# A nanobody against a transcriptional regulator

The starting design is a 119-residue nanobody that rests against two helical stretches of its target, a transcriptional regulator, using all three complementarity-determining regions (CDRs) and part of its framework. All structures and binding effects described here are computed, not measured.

Target sequence: MILLVQYVATIIQVRHYKKYVDKIVSHYKGKEGYFLYSGMNRRKFSSGAMAMIVVNKDYVIEDCYILKGISVFSKFKKYEKYIGHHVAKILDDHHEFTENAAGKKRQIPSLLAALSMAAENAIVSISKKKLSI

Starting nanobody: QVQLVESGGGLVQAGGTLKLSCAASGSITLILRQAWYRQAPGKQRELVASILGDTYTSYADSVKGRFTISKDNAENTLYLRMNSLKPEDTAVYYCKAFILVGDGSSYYWGQGTQVTVSS

Here is the predicted structure of the unmutated complex.
């Protein structure tokens, strides 16, 4: 019974994620030079997070969406903090947090970890594209 | 094996100038992001400056206008030019880089170089 409920919940979560990705992609249909990157940080106690960023070829964040808490009731929402900023801003905030928290608190917020994963994926992907040009 | 080696530290009088270098060696496909950190005695390590690609730079408020981060892609070397040095800048300075090796990316740290600014 519990395994069946978890299986169905996972399917619902995957379908919600895919539907939201399709919504974002359709908004950028016919536009060139925009790339979608995602990151996730799964935590005990159901406090994980997901993030998606739309980034242009100059590493600038055009759009950002977050999901706090990984449950069937969680919905992506627009996150304004990093829009218009370079993806490196997310990594600067991540590094500033870890340096300020060293020795006191070992875990960064799950949202910042998810955003940082998305930013790192963007940096790797975009930088590879520039190398081959 | 990737290695980062800092150099250029030393003793300098207040108001002086110093230039740090961080040479990267090993099997490097692409250097993605580079940064300088520092750690003063009894304090936590802090971000000083970062550079991503060829054009994006960021600085801690305490060093803006005095320090300049730069790099030489041909030599895989990162620089920090430090002007108008203050005793508060005394610290061990560390180089950090986000580097692609083959298909995998990782963070690497240098060993650090001591900068001492006397009054």
């Amino acid at each position: 019974m519990i395994l069946l409920v978890q299986y169905v919940a996972t399917i619902i979560q995957v379908r919600h994620y895919k539907k939201y990705v399709d919504k974002i992609v359709s908004h950028y249909k016919g536009k060139e030079g925009y790339f979608l990157y995602s990151g996730m940080n799964r935590r005990k106690f159901s406090s994980g997070a997901m993030a998606m960023i739309v980034v242009n070829k100059d590493y600038v964040i055009e759009d950002c969406y977050i999901l706090k808490g990984i449950s069937v009731f969680s919905k992506f929402k627009k996150y304004e903090k990093y829009i218009g900023h370079h993806v490196a801003k997310i990594l600067d905030d991540h590094h500033e947090f870890t340096e300020n928290a060293a020795g006191k608190k070992r875990q960064i917020p799950s949202l910042l970890a998810a955003l940082s994963m998305a930013a790192e994926n963007a940096i790797v992907s975009i930088s590879k594209k520039k190398l081959s040009i | 094996q990737v290695q980062l080696v800092e150099s250029g530290g030393g003793l300098v009088q207040a108001g002086g100038t110093l230039k740090l270098s961080c040479a990267a060696s090993g099997s490097i496909t692409l250097i993605l992001r580079q940064a300088w950190y520092r750690q003063a005695p009894g304090k936590q390590r802090e971000l000083v400056a970062s550079i991503l690609g060829d054009t994006y730079t960021s600085y801690a408020d305490s060093v803006k206008g005095r320090f300049t981060i730069s790099k030489d892609n041909a030599e895989n070397t990162l620089y920090l030019r430090m002007n108008s040095l203050k005793p508060e800048d005394t610290a061990v300075y560390y180089c950090k880089a986000f580097i692609l090796v083959g298909d995998g990316s990782s963070y690497y740290w240098g060993q650090g170089t001591q900068v001492t600014v006397s009054s």

Numbering is sequential along each chain and follows no antibody scheme. On one helical stretch, target Asp92 forms a salt bridge with the nanobody's Arg33 and hydrogen bonds with its Ser50 and Ser58. Nearby, Leu52 and Tyr56 of CDR2 lie against target His86 and Ala88. The other stretch, from target Glu120 to Leu131, meets Leu30 and Leu32 of CDR1 and Phe98, Leu100 and Tyr107 of CDR3.

Every mutation is in the nanobody. Each mutant is compared with the parent sequence, the best design up to that point.

## Around target Asp92 and Ile123

The first mutant is Arg33→Tyr + Tyr107→Glu. Besides its salt bridge, Arg33 touches target Leu91 and hydrogen-bonds to His95, while Tyr107 hydrogen-bonds to target Glu120. The pair is predicted to leave the interaction about as it was. Tyr33 lies against Leu91 and His95 and hydrogen-bonds to Asp92, whereas Glu107 makes no lasting contact, as might be expected of an acid near Glu120. A gain and a loss could be cancelling.

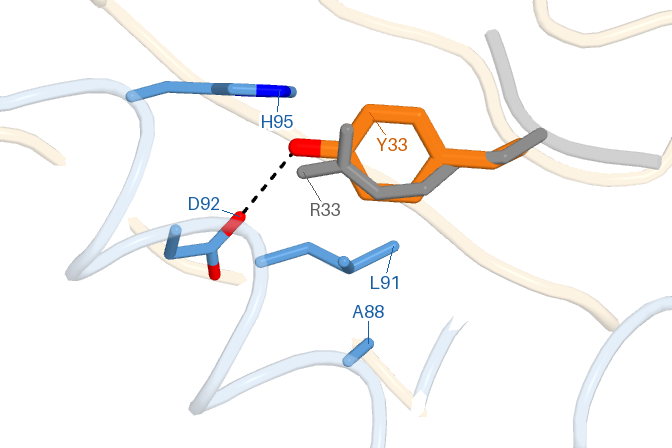
Arg33→Tyr beside target Leu91, Asp92 and His95, with the old side chain gray, the new one orange and target residues blue. These views use one predicted model apiece and draw its polar contacts as dashes; the description keeps to bonds found in a majority of the models.

In Leu52→Val + Phe98→Tyr, the original leucine sits among target Tyr59, His86, Ala88 and Ile123, and the phenylalanine covers target Glu120 and Val124. This mutant is likely a far poorer binder than the parent sequence. It has no reliably modelled pose, so explanations are conjecture: valine may be too short, or the new hydroxyl may be hard to bury.

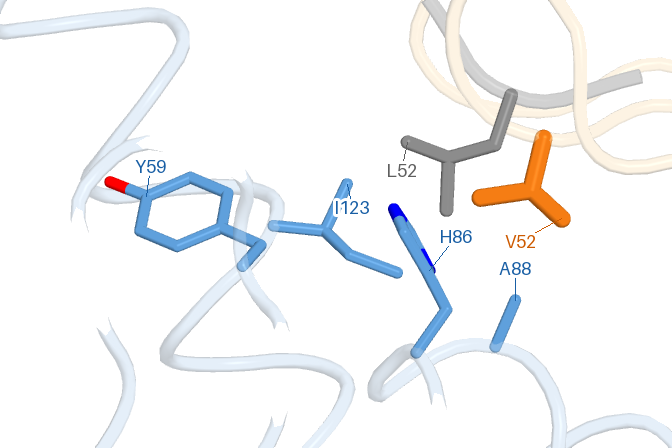
Leu52→Val with target Tyr59, His86, Ala88 and Ile123.

Arg33→Ser + Ser50→Tyr replaces two polar partners of target Asp92. Predicted binding falls sharply, and the nanobody cannot be placed with confidence. Serine probably cannot reach as arginine does, while a ring at position 50 may crowd the aspartate.

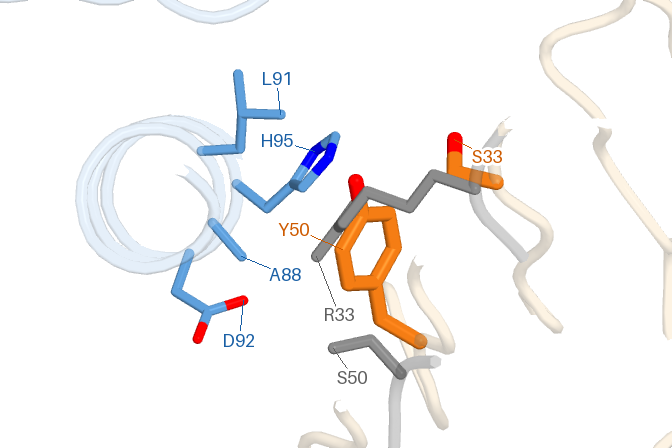
Ser50→Tyr and Arg33→Ser with target Ala88, Leu91, Asp92 and His95.

## The CDR2 face and its surroundings

Gln34→Glu + Thr55→Gly alters a CDR1 and a CDR2 residue, neither in steady contact with the target. Against the parent sequence, the prediction is better, and both mutations are carried forward. The new residues also stay off the target, but the nanobody's Asp54 now touches target Tyr59 and its Leu47 reaches target His95. Direct contacts do not explain the gain, though glycine may let CDR2 turn more easily.

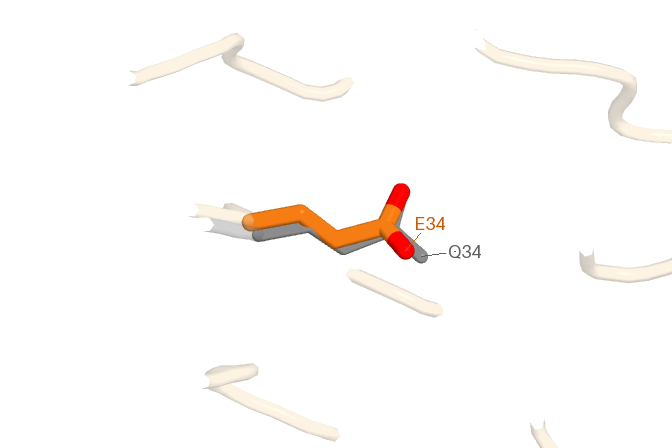
Gln34→Glu, with no target residue near enough to be drawn.

Thr29→Ile + Leu52→Trp changes a residue that grazes target Leu131 and one that meets target Tyr59, His86 and Ile123. The pair is likely to be highly detrimental to binding, and no dependable pose emerges. Tryptophan may be too large for this site, although Ile29 could share the blame.

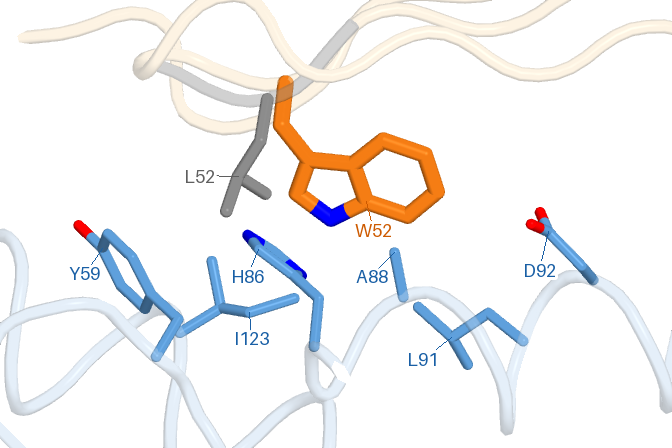
Leu52→Trp with target Tyr59, His86, Ala88 and Ile123 among its neighbors.

Leu52→Phe + Ser106→Gln replaces the same leucine, along with a CDR3 serine that has no steady target contact. The mutant is classed as neutral in predicted affinity and is not retained. Phe52 keeps the leucine's partners and Gln106 finds none, suggesting that the site has room for a single flat ring.

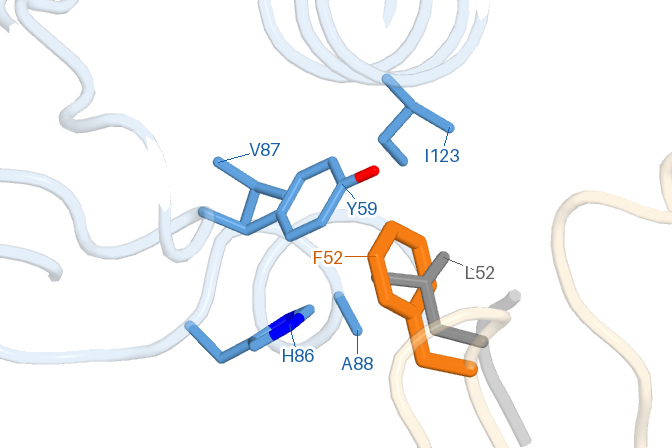
Leu52→Phe with target Tyr59, His86, Val87, Ala88 and Ile123.

Leu52→Phe + Tyr107→His pairs that substitution with a change to the tyrosine that rests on target Glu120 and hydrogen-bonds to it. These mutations are predicted to strengthen the interaction, and both enter the parent sequence. Phe52 now reaches target Ala88 as well, and His107 preserves both kinds of contact with Glu120.

Elsewhere, the nanobody's Asp54 gains target His86, Phe98 gains target Ile123, and the Asp103 backbone hydrogen-bonds to target Lys128. Its Leu30, Leu32 and Leu47 lose some packing. Since Phe52 brought no gain alongside Gln106, the histidine or the combination may be responsible, perhaps by reseating the nanobody slightly.

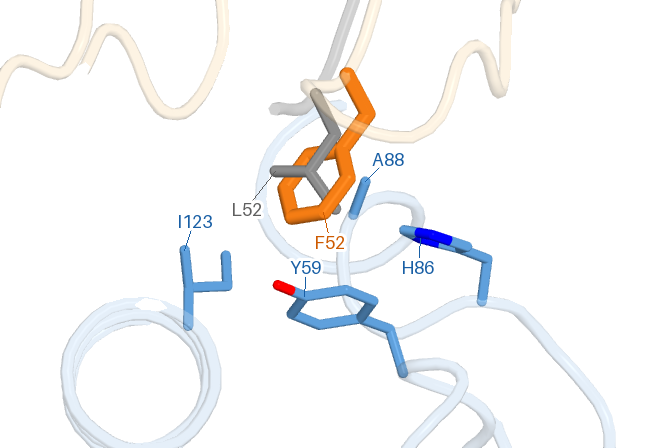
Leu52→Phe with target Tyr59, His86, Ala88 and Ile123.

## The rings of CDR2 and CDR3

In Tyr56→Leu + Phe98→Tyr, the outgoing tyrosine covers target His86 and Ala88, and the phenylalanine covers target Glu120, Ile123 and Val124. The mutant is expected to bind much less well than the parent sequence, and its position on the target is uncertain. Both mutants containing Tyr98 fare badly, consistent with a hydroxyl being unwelcome there, but each has a second mutation.

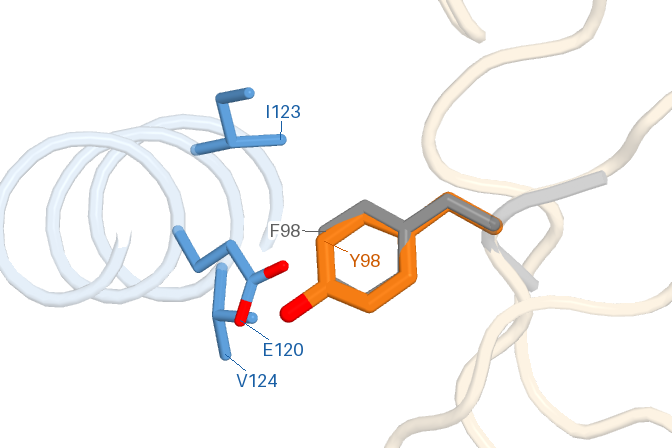
Phe98→Tyr with target Glu120, Ile123 and Val124.

Phe52→Leu + Thr57→Gln removes the ring lying among target Tyr59, His86, Ala88 and Ile123 and changes a threonine with no steady contact. Modelled binding is reduced. Leu52 misses Ala88, and Gln57 does not engage the target. The nanobody's Leu30 regains target Ser127, but Phe98 and His107 lose packing on target Ile123 and Glu120, respectively. Phenylalanine probably fills the site better in this background, though an effect of Gln57 cannot be excluded.

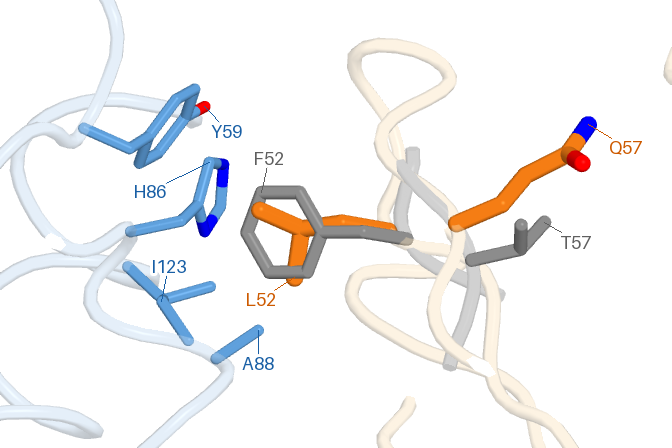
Phe52→Leu and Thr57→Gln with target Tyr59, His86, Ala88 and Ile123.

Tyr56→Thr + Asp103→Asn changes the ring over target His86 and Ala88 and the residue whose backbone binds target Lys128. The computed result is far worse than for the parent sequence. Asn103 keeps the backbone bond and adds a side-chain hydrogen bond to Lys128, but Thr56 only brushes His86, and the nanobody's Asp54 and His107 lose packing. The extra bond apparently cannot make up for the lost surface, and removing a negative charge near the lysine may also cost something.

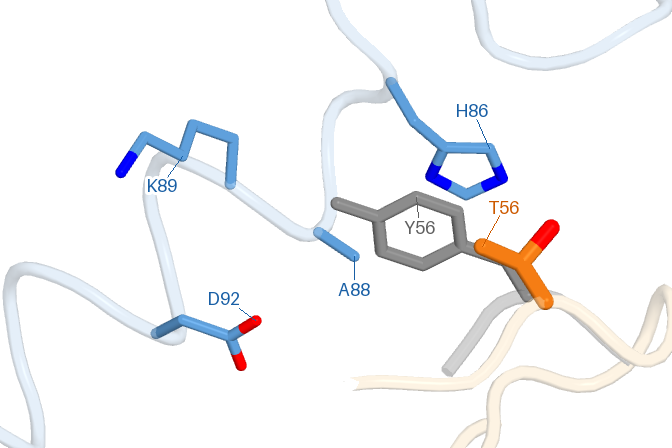
Tyr56→Thr with target His86, Ala88, Lys89 and Asp92.

Arg33→Phe + Phe98→Leu acts on both helical stretches, where the arginine contacts target Leu91 and Asp92 and the phenylalanine spans target Glu120, Ile123 and Val124. Together the mutations are likely to be very damaging to binding. Phe33 only skims Asp92 and His95, and Leu98 retains just Glu120. The probable causes are that phenylalanine offers the aspartate no hydrogen bond and leucine leaves the nonpolar patch uncovered.

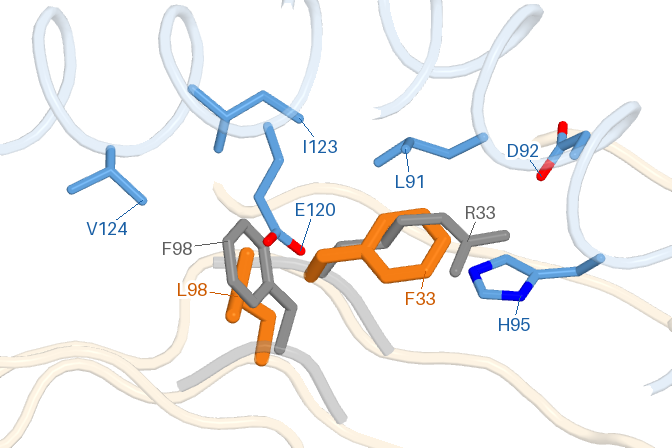
Arg33→Phe and Phe98→Leu with target Leu91, Asp92, His95, Glu120, Ile123 and Val124.

## Where CDR1 meets target Ile123 to Leu131

Leu32→Ile + Phe98→Leu changes two residues that both touch target Ile123. The prediction classes this mutant as strongly affinity-reducing. Ile32 extends its contacts to target Val124 and Ser127, yet Leu98 scarcely reaches Glu120. CDR2 also loosens: Ser50 loses its bond to target Asp92, Phe52 leaves target Tyr59, and Asp54 no longer packs against target His86. A local gain in contact may thus come with a poorer overall fit.

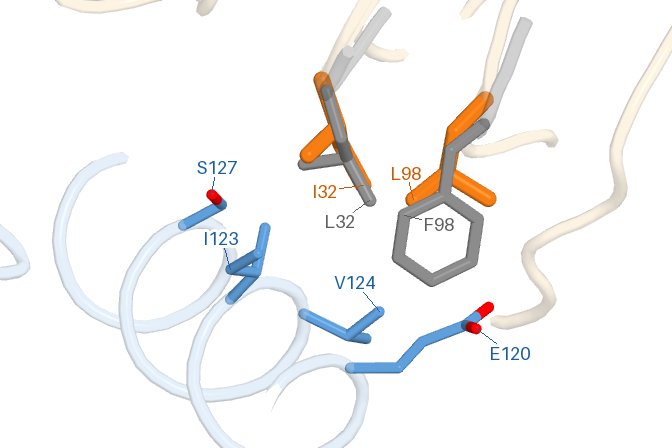
Phe98→Leu and Leu32→Ile with target Glu120, Ile123, Val124 and Ser127.

Leu32→Phe + Phe52→Ile moves a ring from CDR2 to CDR1. Both original residues touch target Ile123, and Phe52 also meets target Tyr59, His86 and Ala88. The exchange is predicted to weaken the interaction greatly, leaving no trustworthy pose. Isoleucine, like valine, branches close to the backbone and may fit position 52 poorly, while Phe32 may crowd the helix.

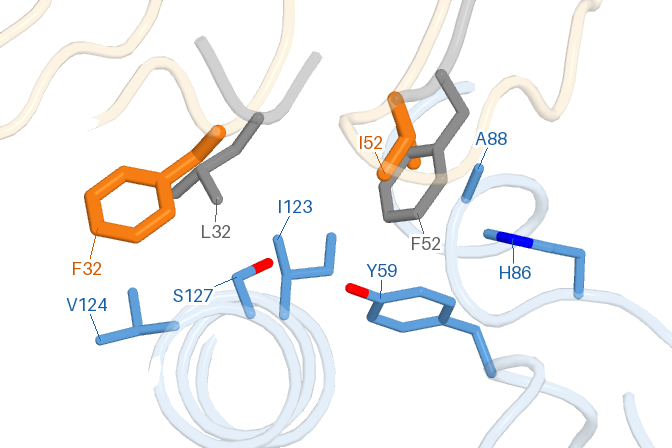
Phe52→Ile and Leu32→Phe with target Tyr59, His86, Ala88, Ile123, Val124 and Ser127.

Tyr56→Asp + Phe98→Val replaces the rings covering target His86 and Ala88 on one side and Glu120, Ile123 and Val124 on the other. It likely gives a much weaker binder than the parent sequence, with no well-defined placement. Both replacements offer less packing surface, and Asp56 could be repelled by target Asp92.

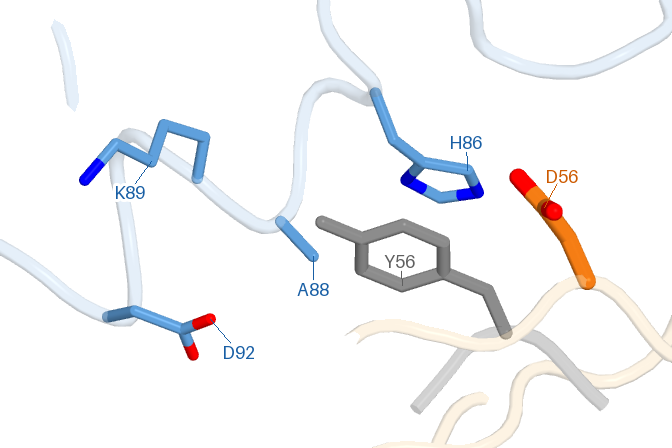
Tyr56→Asp with target His86, Ala88, Lys89 and Asp92.

In Leu32→Val + Asp54→Met, the leucine touches target Ile123, and the aspartate rests against target His86 and hydrogen-bonds to it. Binding is computed to drop steeply, and the pose is again unresolved. Valine may fall short of Ile123, and methionine is a poor substitute for a polar partner, but their effects cannot be separated.

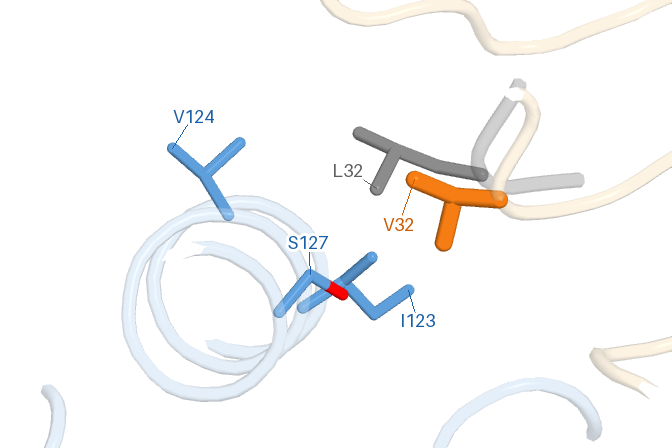
Leu32→Val with target Ile123, Val124 and Ser127.

Leu30→Phe + Ser105→Ala alters residues that only graze target Ser127 and Val124, respectively. The mutant is predicted to be about equivalent to the parent sequence, which stays unchanged. Phe30 packs against target Leu131, while Ala105 remains marginal. Extra packing at this edge seems to matter little.

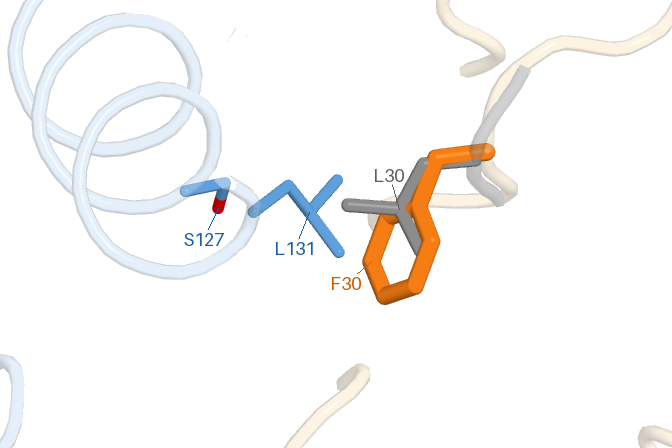
Leu30→Phe with target Ser127 and Leu131.

## The target helix bearing Ala88 and Asp92

Arg33→Tyr + Thr57→Arg replaces the arginine that touches target Leu91 and pairs with Asp92, together with a threonine lacking steady contact. The pair is likely beneficial for binding and becomes part of the parent sequence. Tyr33 lies across target Ala88 and Leu91 and hydrogen-bonds to Asp92. The nanobody's Tyr56 now also packs against and bonds to Asp92, although its Asp54 lets go of target His86.

Tyrosine may suit this helix by combining nonpolar packing with a hydrogen-bond donor. It cannot take sole credit, however: it gave no net gain alongside Glu107, and Arg57 could act indirectly despite making no steady contact.

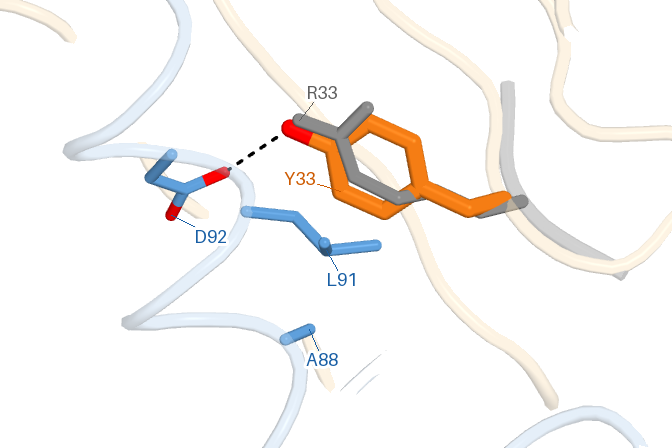
Arg33→Tyr with target Ala88, Leu91 and Asp92.

Tyr33→Phe + Tyr56→Ile changes both tyrosines that pack on target Ala88 and hydrogen-bond to Asp92. The mutant is classed as far lower in predicted affinity, and no convincing pose is found. Neither replacement has a hydroxyl, so the aspartate is plausibly left short of partners, and the ring over target His86 is gone too.

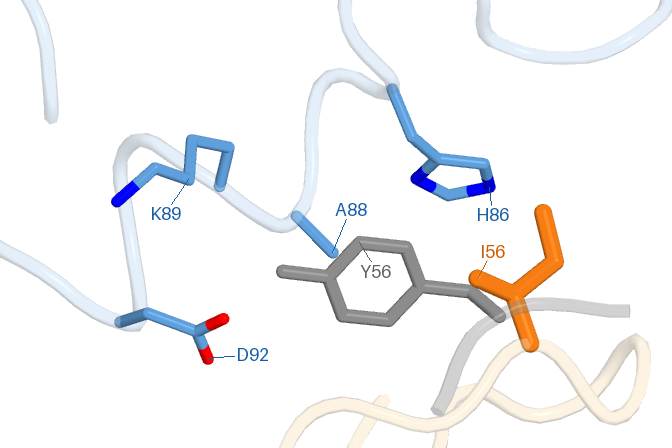
Tyr56→Ile, overlaid on the pose of the parent sequence, with target His86, Ala88, Lys89 and Asp92.

## What the target asks of a binder

The best design carries Arg33→Tyr + Gln34→Glu + Leu52→Phe + Thr55→Gly + Thr57→Arg + Tyr107→His. It is predicted to bind far better than the starting nanobody, with a confidently modelled interface.

Best design: QVQLVESGGGLVQAGGTLKLSCAASGSITLILYEAWYRQAPGKQRELVASIFGDGYRSYADSVKGRFTISKDNAENTLYLRMNSLKPEDTAVYYCKAFILVGDGSSHYWGQGTQVTVSS

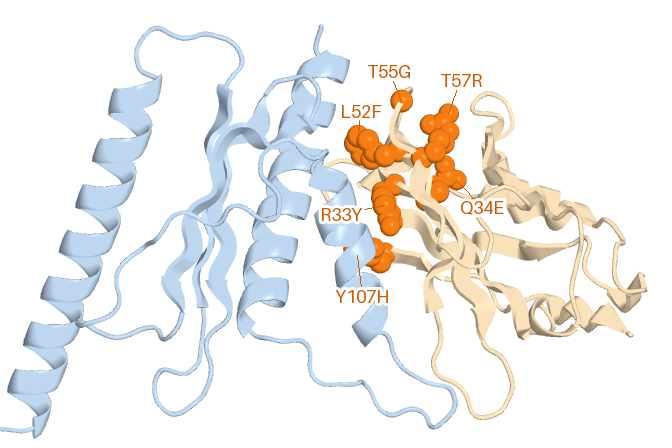
The whole complex, with the target pale blue, the nanobody pale orange and side chains that differ from the start as orange spheres.

Because mutations came in pairs, preferences at single positions remain inferences. The predictions favor surrounding target Asp92 with hydrogen-bond donors, here the nanobody's Tyr33, Ser50, Tyr56 and Ser58. The tyrosines also cover neighboring helix surface, and arginine is a workable alternative at position 33.

They favor phenylalanine at position 52, among target Tyr59, His86, Ala88 and Ile123, with leucine tolerated. The nonpolar patch at target Ile123 and Val124 is best served by the nanobody's Phe98, supported by Leu32. Along the same helix, they favor histidine or tyrosine at position 107 for target Glu120, while the nanobody's Leu100 and Asp103 meet target Lys128.

The predictions argue against valine, isoleucine or tryptophan at position 52, serine or phenylalanine at 33, and a bulky ring at 50. Every tested replacement of Leu32, Tyr56 or Phe98 also belongs to a mutant with much weaker predicted binding, so these side chains are best kept.